Interviewer: The target is an ERCC4 domain-containing protein from Ruminococcus.

Target sequence: MKTVRCTKLSNNDEKKDFMKKVTILVDTREQQNSHITEVFSNLGIMFKSQKLDFGDYSFIVDGKDFSRSCVVERKADINEVYGNVTSDRERIEKELDTISRNAQQCTFMLEKCSGWEHLKGFELSEMQAGKQGRKVCNIGATVYSTLQAWRCGNRYSFSVEFVPETNRSALKILEVFFWYYHNYKKQTAPRR

Starting nanobody, numbered sequentially like the target: QVQLVESGGGLVQAGGSLRLSCAASRSLSDYDFVGWYRQAPGKQRELVADILNKGLTTYADSVKGRFTIARDNAKNTAYLQMNSLKPEDTAVYYCNAERVLFGGENLWGQGTQVTVSS

Folding the sequences together gives this model.
Amino acid sequence: MKTVRCTKLSNNDEKKDFMKKVTILVDTREQQNSHITEVFSNLGIMFKSQKLDFGDYSFIVDGKDFSRSCVVERKADINEVYGNVTSDRERIEKELDTISRNAQQCTFMLEKCSGWEHLKGFELSEMQAGKQGRKVCNIGATVYSTLQAWRCGNRYSFSVEFVPETNRSALKILEVFFWYYHNYKKQTAPRR
Amino acid sequence: QVQLVESGGGLVQAGGSLRLSCAASRSLSDYDFVGWYRQAPGKQRELVADILNKGLTTYADSVKGRFTIARDNAKNTAYLQMNSLKPEDTAVYYCNAERVLFGGENLWGQGTQVTVSS
Repeated sequence: MKTVRCTKLSNNDEKKDFMKKVTILVDTREQQNSHITEVFSNLGIMFKSQKLDFGDYSFIVDGKDFSRSCVVERKADINEVYGNVTSDRERIEKELDTISRNAQQCTFMLEKCSGWEHLKGFELSEMQAGKQGRKVCNIGATVYSTLQAWRCGNRYSFSVEFVPETNRSALKILEVFFWYYHNYKKQTAPRR
Repeated sequence: QVQLVESGGGLVQAGGSLRLSCAASRSLSDYDFVGWYRQAPGKQRELVADILNKGLTTYADSVKGRFTIARDNAKNTAYLQMNSLKPEDTAVYYCNAERVLFGGENLWGQGTQVTVSS
């Protein structure tokens, strides 16, 4: 049996401390996010509205504002991303360039998607495609190829996280910010 | 070490009701999400309902208005009341307890079969 303090136990206490100290910043333009803010409220996580230069979510801990260092960009579903990589592409690429030049970490949080295989295979139903007034196919393949070209080719700096159940989006946001802050504290230590 | 044990599954006719119970061996108050998932043959496991520590509930669209989740902290037990059951509700139902943050502890029961005959 171990007689020394385990790193895993220390991280659990650190996580609880983080939850008590963090204030989540929600960009003033973020909409239709009650499923996230209701979970923050139920967990006792502080949050407030603030205009962010980029991203949808960021955080403050112990008076330090991380909104230009670590952000989460929320995508509500695969179809939203399809619009980003097609009709909205110029705007999104400009935003990605700005984020890559300024933030140390940007996380695309894709809701209602269980992973890369789900994403690649995604298509609109015939009824949904009809409602958009056009024949739309290869949505998943287009989104997949574009996201991989953007993030894997060193063109832009971001990671992708998937949240299949949207009532867990708040947890994903907290997870990203906790580990960023955990490592931030280590990065302020003197070099060896 | 916390264990989850489901009970209350079985065979029921369409339109009937069942109440699933999930008993925990230790306090559920350490777990932020307590809930129920189900898995039908050939399908992925899906969230049916969950309830947070302070009472916020979430239901799958397919069960809203028919299913009710509750937790009894004094008994370390969670319940799923399933009314107006349909054949498409047939699945193995799993109790789940999830500790917030970060790939934290995620406990699953063994599952209980619910079969709804037409």

Designer: All structures and binding effects here are model predictions, and experiments might show something different.

Interviewer: The first round puts isoleucine in place of Leu52, in the binder's CDR2. What happens?

Designer: Predicted binding is essentially unchanged. Leucine rests against the target's Val39, Asn42 and Leu43, whereas isoleucine, which branches closer to the backbone, only grazes them. The looser fit brings no advantage, so the starting sequence remains our working design.

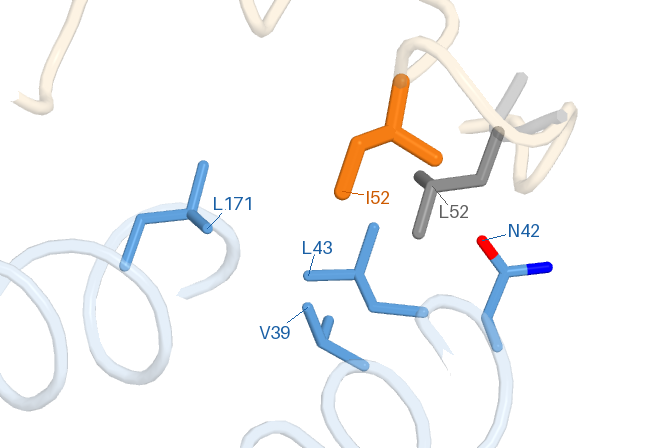
Isoleucine in place of Leu52 near Val39, Asn42, Leu43 and Leu171, with the old side chain gray, the new one orange and target residues blue. Each close-up shows one of several predicted models, with close polar atoms joined by dashes; the text goes by what most predictions agree on, which may be fewer bonds.

Interviewer: And isoleucine in place of Phe102, in CDR3?

Designer: Expected affinity stays about level. The ring lies against the target's Lys15 and Phe178, while isoleucine meets Asn12 and Lys16. One set of contacts seems to replace another, and we keep phenylalanine.

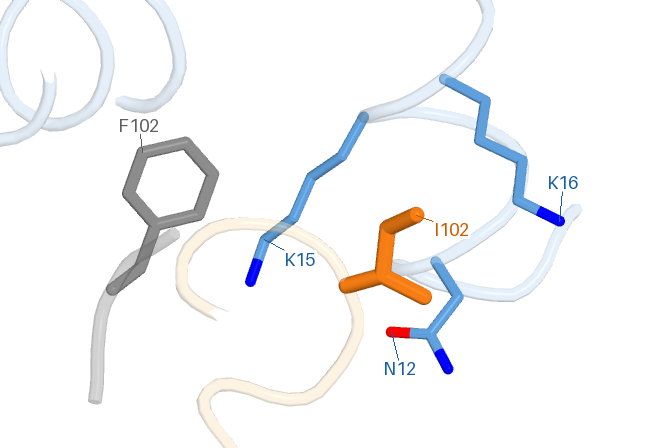
Isoleucine in place of Phe102, with target Asn12, Lys15 and Lys16.

Interviewer: What about tryptophan in place of Glu98 together with glutamate in place of Phe102, both in CDR3?

Designer: The pair is predicted to weaken binding. Glu98's salt bridge to the target's Arg168 and Phe102's ring are both removed, but the resulting placement is too uncertain to describe new contacts. Either mutation could be responsible, and neither is kept.

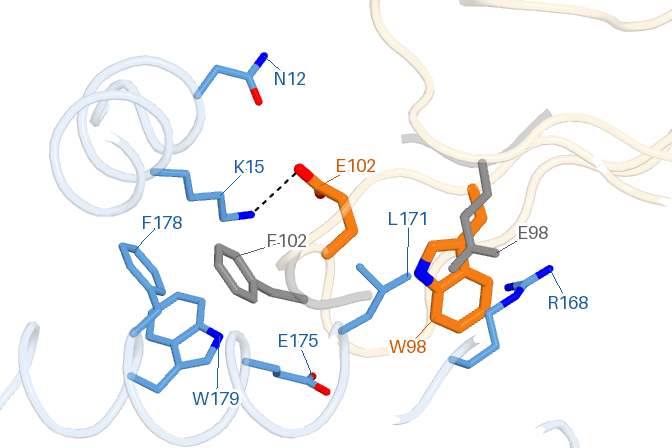
Tryptophan in place of Glu98 and glutamate in place of Phe102, with target residues including Lys15, Arg168 and Phe178.

Interviewer: Next is aspartate in place of Gly103, also in CDR3.

Designer: That is predicted to strengthen binding. Glycine only brushes the target's Glu175, while aspartate forms a salt bridge with its Lys15. Pairing opposite charges probably explains the gain, and Asp103 joins the working design.

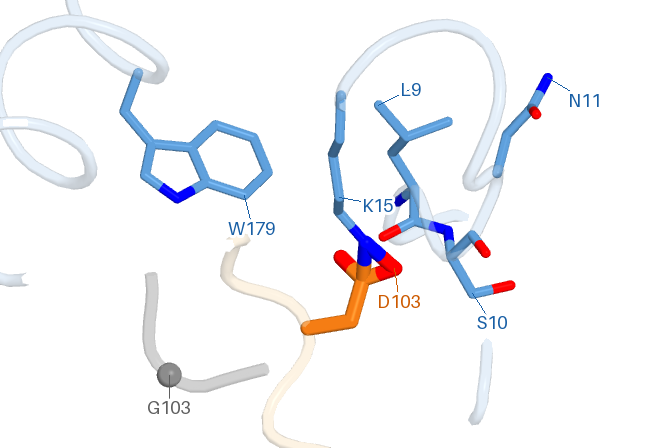
Aspartate in place of Gly103, with target residues including Asn11 and Lys15.

Interviewer: How does leucine in place of Phe33, in CDR1, fare?

Designer: This version is expected to be a weaker binder. Phenylalanine touches the target's Arg168 and Leu171, but leucine reaches only Arg168. The binder shifts and its Asp50 loses a salt bridge to that arginine, so the ring may be steadying this design. Phe33 stays.

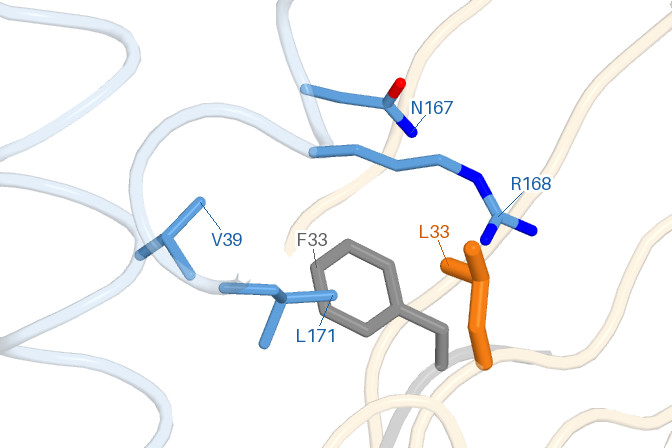
Leucine in place of Phe33, with target Val39, Asn167, Arg168 and Leu171.

Interviewer: And phenylalanine in place of Leu101, in CDR3?

Designer: It is expected to enhance affinity. Leucine contacts the target's Lys15 and Met19. Phenylalanine retains both, along with a backbone hydrogen bond to Lys15, and extends to Leu171, Leu174, Glu175 and Phe178. The broad ring appears to fill a largely hydrophobic patch between helices. We carry it forward.

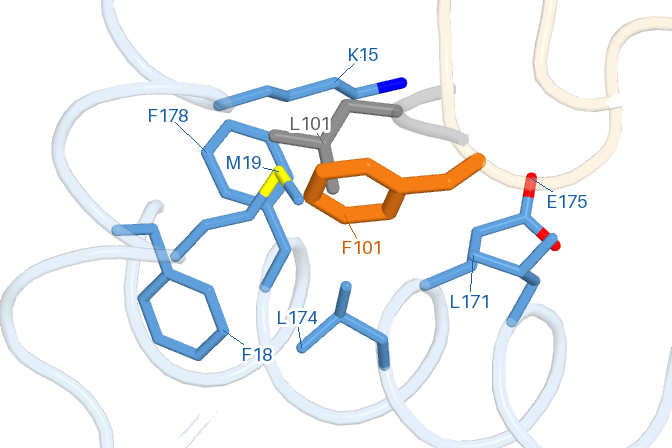
Phenylalanine in place of Leu101, with target residues including Met19, Leu171, Leu174 and Phe178.

Interviewer: Suppose we then put arginine in place of Phe101.

Designer: Arginine is predicted to weaken binding. The binder moves, the ring's contacts disappear, and the new side chain lies against the target's Lys16. Leaving the hydrophobic patch and bringing positive charges together are both plausible costs. Phe101 stays.

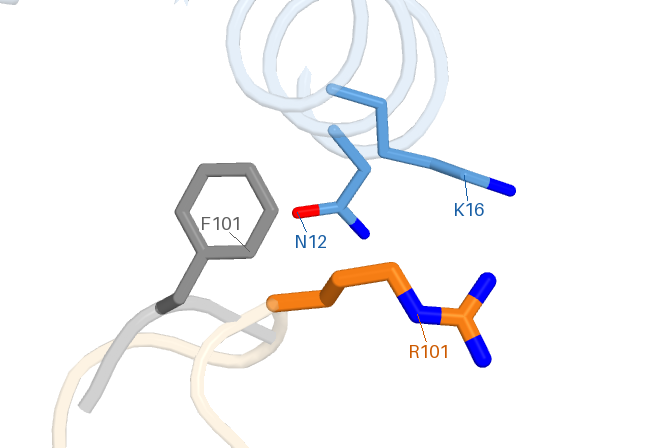
Arginine in place of Phe101, with target Asn12 and Lys16.

Interviewer: What does tyrosine in place of Asp50, in CDR2, do?

Designer: It is expected to reduce affinity sharply. Tyrosine still hydrogen-bonds to the target's Asn167, but cannot replace the salt bridge to Arg168. Its bulk may also disturb neighbors, since the binder's Leu47 loses touch with Glu165 and its Thr58 with Asn167. We keep aspartate.

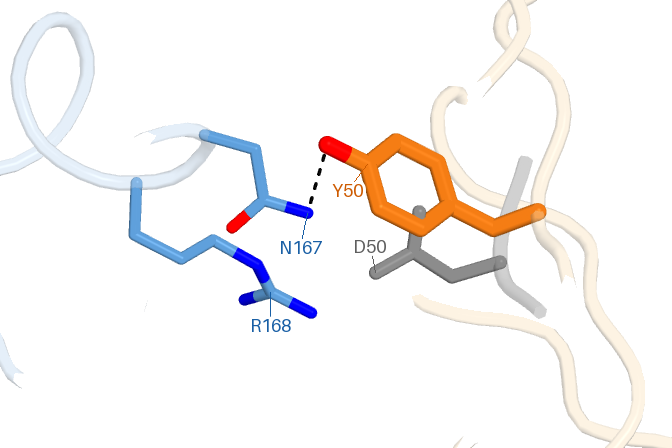
Tyrosine in place of Asp50, with target Asn167 and Arg168.

Interviewer: The next round returns to leucine in place of Phe33.

Designer: This time it is predicted to strengthen binding, and it is kept. Phenylalanine touches the target's Asn167, Arg168 and Leu171, and leucine only Arg168, so those contacts don't explain the gain. The sole sequence difference from the earlier attempt is the binder's Phe101. Perhaps that ring now holds the binder steady, since Asp50 keeps its salt bridge.

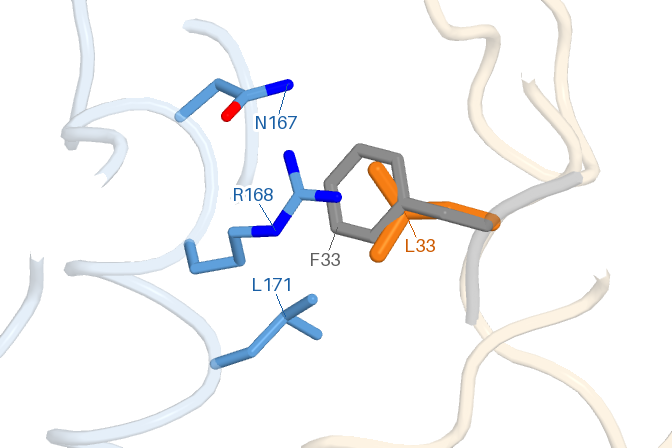
Leucine in place of Phe33, with target Asn167, Arg168 and Leu171.

Interviewer: How about isoleucine in place of its CDR1 neighbor, Asp32?

Designer: We expect a much weaker binder. Both side chains touch the target's Leu171, but the binder's Phe101 loses that leucine, its Val100 loses Arg168, and its Thr58 no longer hydrogen-bonds to Asn167. Aspartate may help arrange the loops, so it stays.

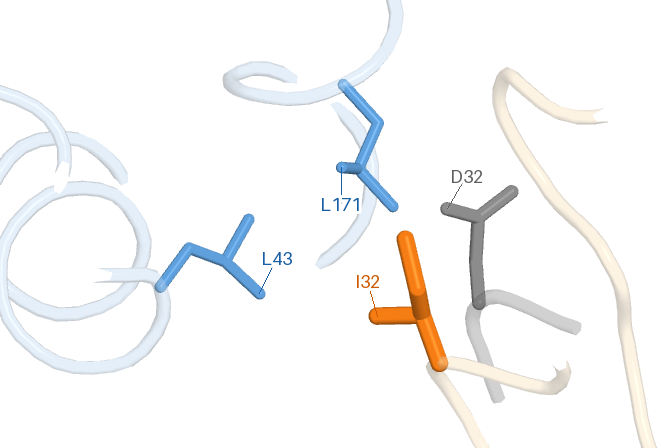
Isoleucine in place of Asp32, with target Leu43 and Leu171.

Interviewer: And glutamate in place of Gly55, in CDR2?

Designer: Binding is predicted to weaken. Either residue merely skims the target's Asn42, while farther away the binder's Asp30 loses a salt bridge to Lys16, and Asp32 and Leu33 lose contacts. Glycine may permit a loop shape that glutamate strains. We retain it.

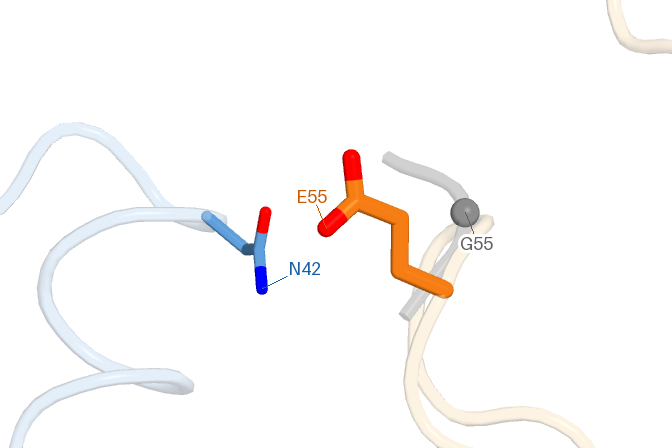
Glutamate in place of Gly55, with target Asn42.

Interviewer: What happens with serine in place of Asp103?

Designer: That is expected to reduce affinity greatly. In the working design, Asp103 pairs with the target's Lys15, hydrogen-bonds to Asn11's backbone, and uses its own backbone to bond with Asn12. Serine has only a faint contact with Lys15, and the binder's Asp30 and Asp50 lose their salt bridges too. Polarity alone seems insufficient, so Asp103 remains.

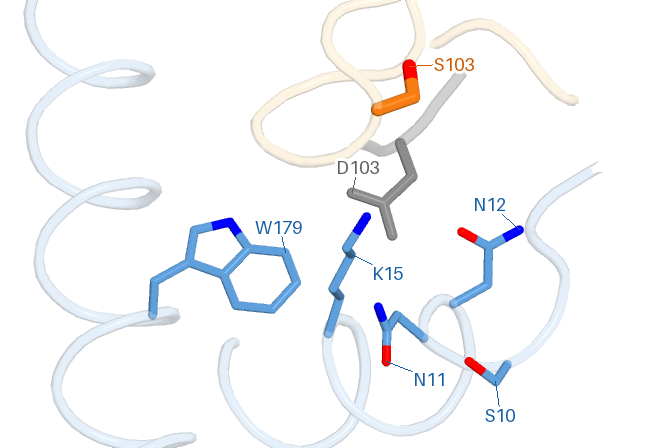
Serine in place of Asp103, with target residues including Asn11, Asn12 and Lys15.

Interviewer: Now leucine in place of Phe102.

Designer: It is predicted to weaken binding substantially. Leucine stays near the same target residues, Asn12, Lys15 and Lys16, but Arg168 loses its bonds to the binder's Asp50 and framework Tyr37. Isoleucine was tolerated in the starting design, so any need for the ring may depend on the mutations added since. Phe102 stays.

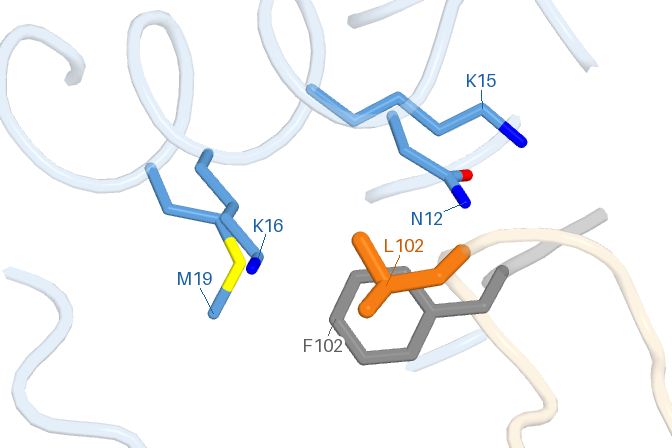
Leucine in place of Phe102, with target Asn12, Lys15, Lys16 and Met19.

Interviewer: What about phenylalanine in place of Tyr31, in CDR1, with tyrosine in place of Thr58, in CDR2?

Designer: Together they are expected to enhance affinity, and both enter the working design. Position 31 has no consistent target contact either way. Tyr58 lies against the target's Asn167 without threonine's hydrogen bond, and the binder's Leu52 regains Asn42. These changes offer no clear explanation, and neither mutation can be credited alone.

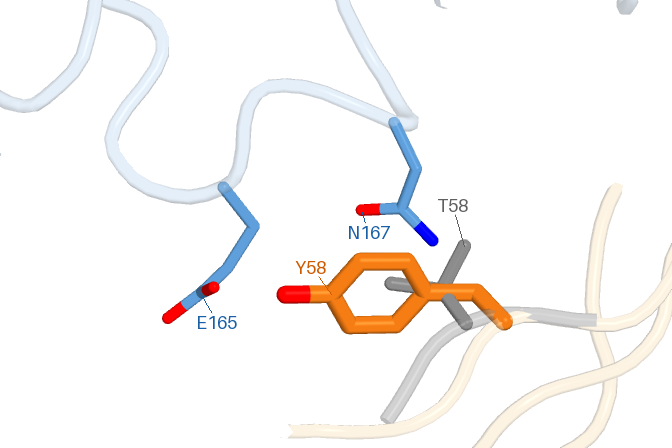
Tyrosine in place of Thr58, with target Glu165 and Asn167.

Interviewer: And leucine in place of Asp103?

Designer: The result is expected to be a far weaker binder. Leucine hardly reaches the target's Lys15, and the salt bridge and hydrogen bonds to Asn11 and Asn12 vanish. Taken with serine, this suggests the negative charge matters. We keep aspartate.

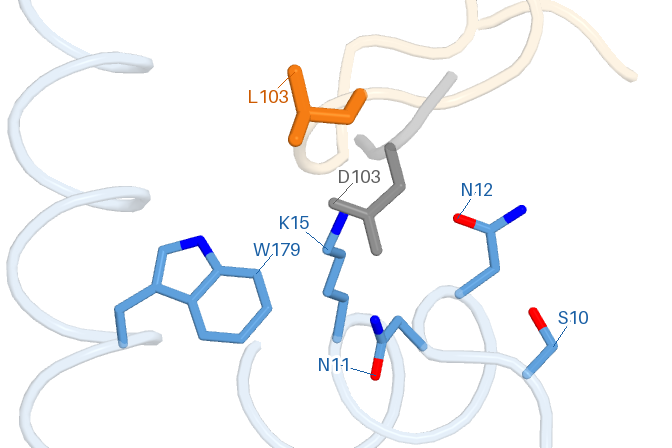
Leucine in place of Asp103, with target residues including Asn11, Asn12 and Lys15.

Interviewer: How does threonine in place of Phe101 turn out?

Designer: It is predicted to weaken binding markedly. Threonine holds on to the target's Lys15 but seems too small for the hydrophobic patch. The binder shifts, and although its Phe102 picks up Leu174 and Glu175, several CDR1 contacts go. Phe101 is retained.

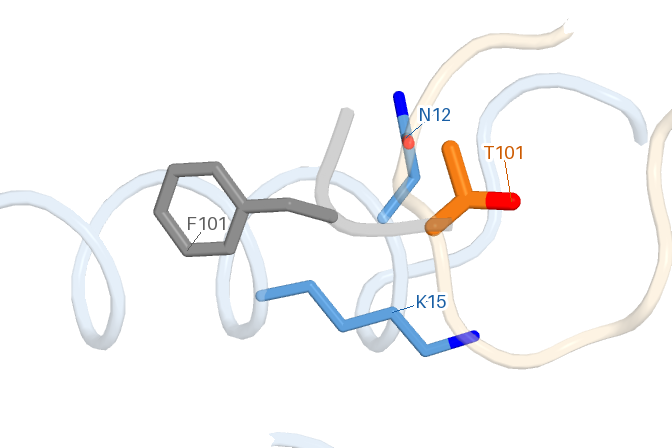
Threonine in place of Phe101, with target Asn12 and Lys15.

Interviewer: Then histidine in place of Asp30, in CDR1, with serine in place of Lys54, in CDR2?

Designer: A large reduction in affinity is expected. Aspartate's salt bridge to the target's Lys16 goes, and histidine finds no lasting partner. Serine hydrogen-bonds to Asn42 but lacks lysine's contact with Leu43. Either loss could matter, and we adopt neither mutation.

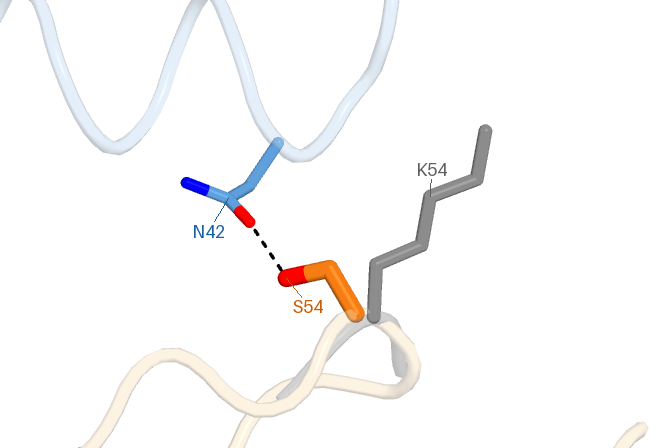
Serine in place of Lys54, with target Asn42.

Interviewer: And leucine in place of Val100, in CDR3?

Designer: This is expected to be a considerably weaker binder. Valine sits against the target's Arg168 and Leu171, while leucine meets Leu43 instead, and the binder's Asp30, Asp32 and Leu33 lose their usual partners. The longer side chain probably doesn't fit valine's space, so valine stays.

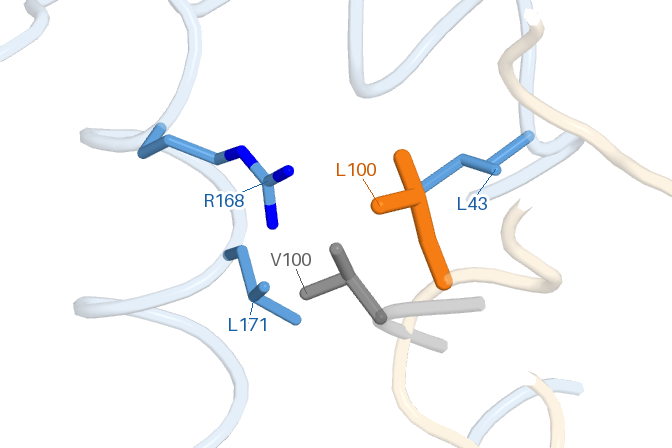
Leucine in place of Val100, with target Leu43, Arg168 and Leu171.

Interviewer: Which design comes out best overall?

Designer: The one carrying Phe31, Leu33, Tyr58, Phe101 and Asp103. It is predicted to bind far more strongly than the start, with a confidently modelled interface.

Its sequence is: QVQLVESGGGLVQAGGSLRLSCAASRSLSDFDLVGWYRQAPGKQRELVADILNKGLTYYADSVKGRFTIARDNAKNTAYLQMNSLKPEDTAVYYCNAERVFFDGENLWGQGTQVTVSS

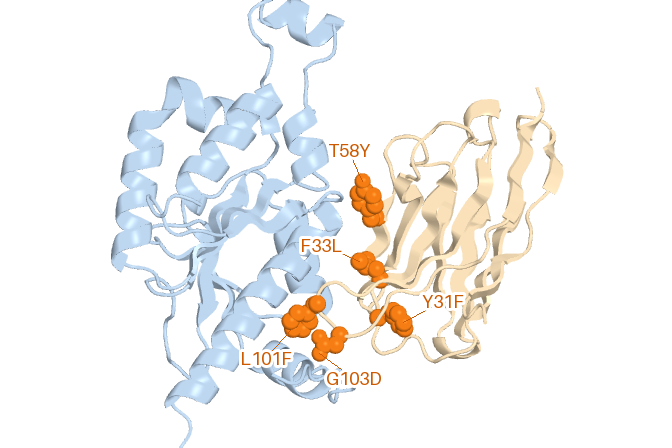
The final complex, with the target pale blue, the binder pale orange and side chains that differ from the start as orange spheres.

Interviewer: What does this target want from a binder?

Designer: The predictions favor acidic residues facing its positive charges: the binder's Asp103 at Lys15 and Asp50 at Arg168. Glu98 at Arg168 and Asp30 at Lys16 fit that pattern, though neither was changed alone. They also favor a large aromatic ring at binder position 101, against the target's Met19, Leu171, Leu174 and Phe178, flanked by compact Val100 and aromatic Phe102.

On the other side, the binder's Leu52, Lys54 and Leu56 cover the helix bearing Val39, Asn42 and Leu43, and Tyr58 meets Asn167. Leucine at binder position 33 is favored only with Phe101 present. The predictions argue against neutralizing the binder's Asp50 or Asp103, putting a small or positive residue at 101, enlarging Val100 or Gly55, or making Asp32 hydrophobic.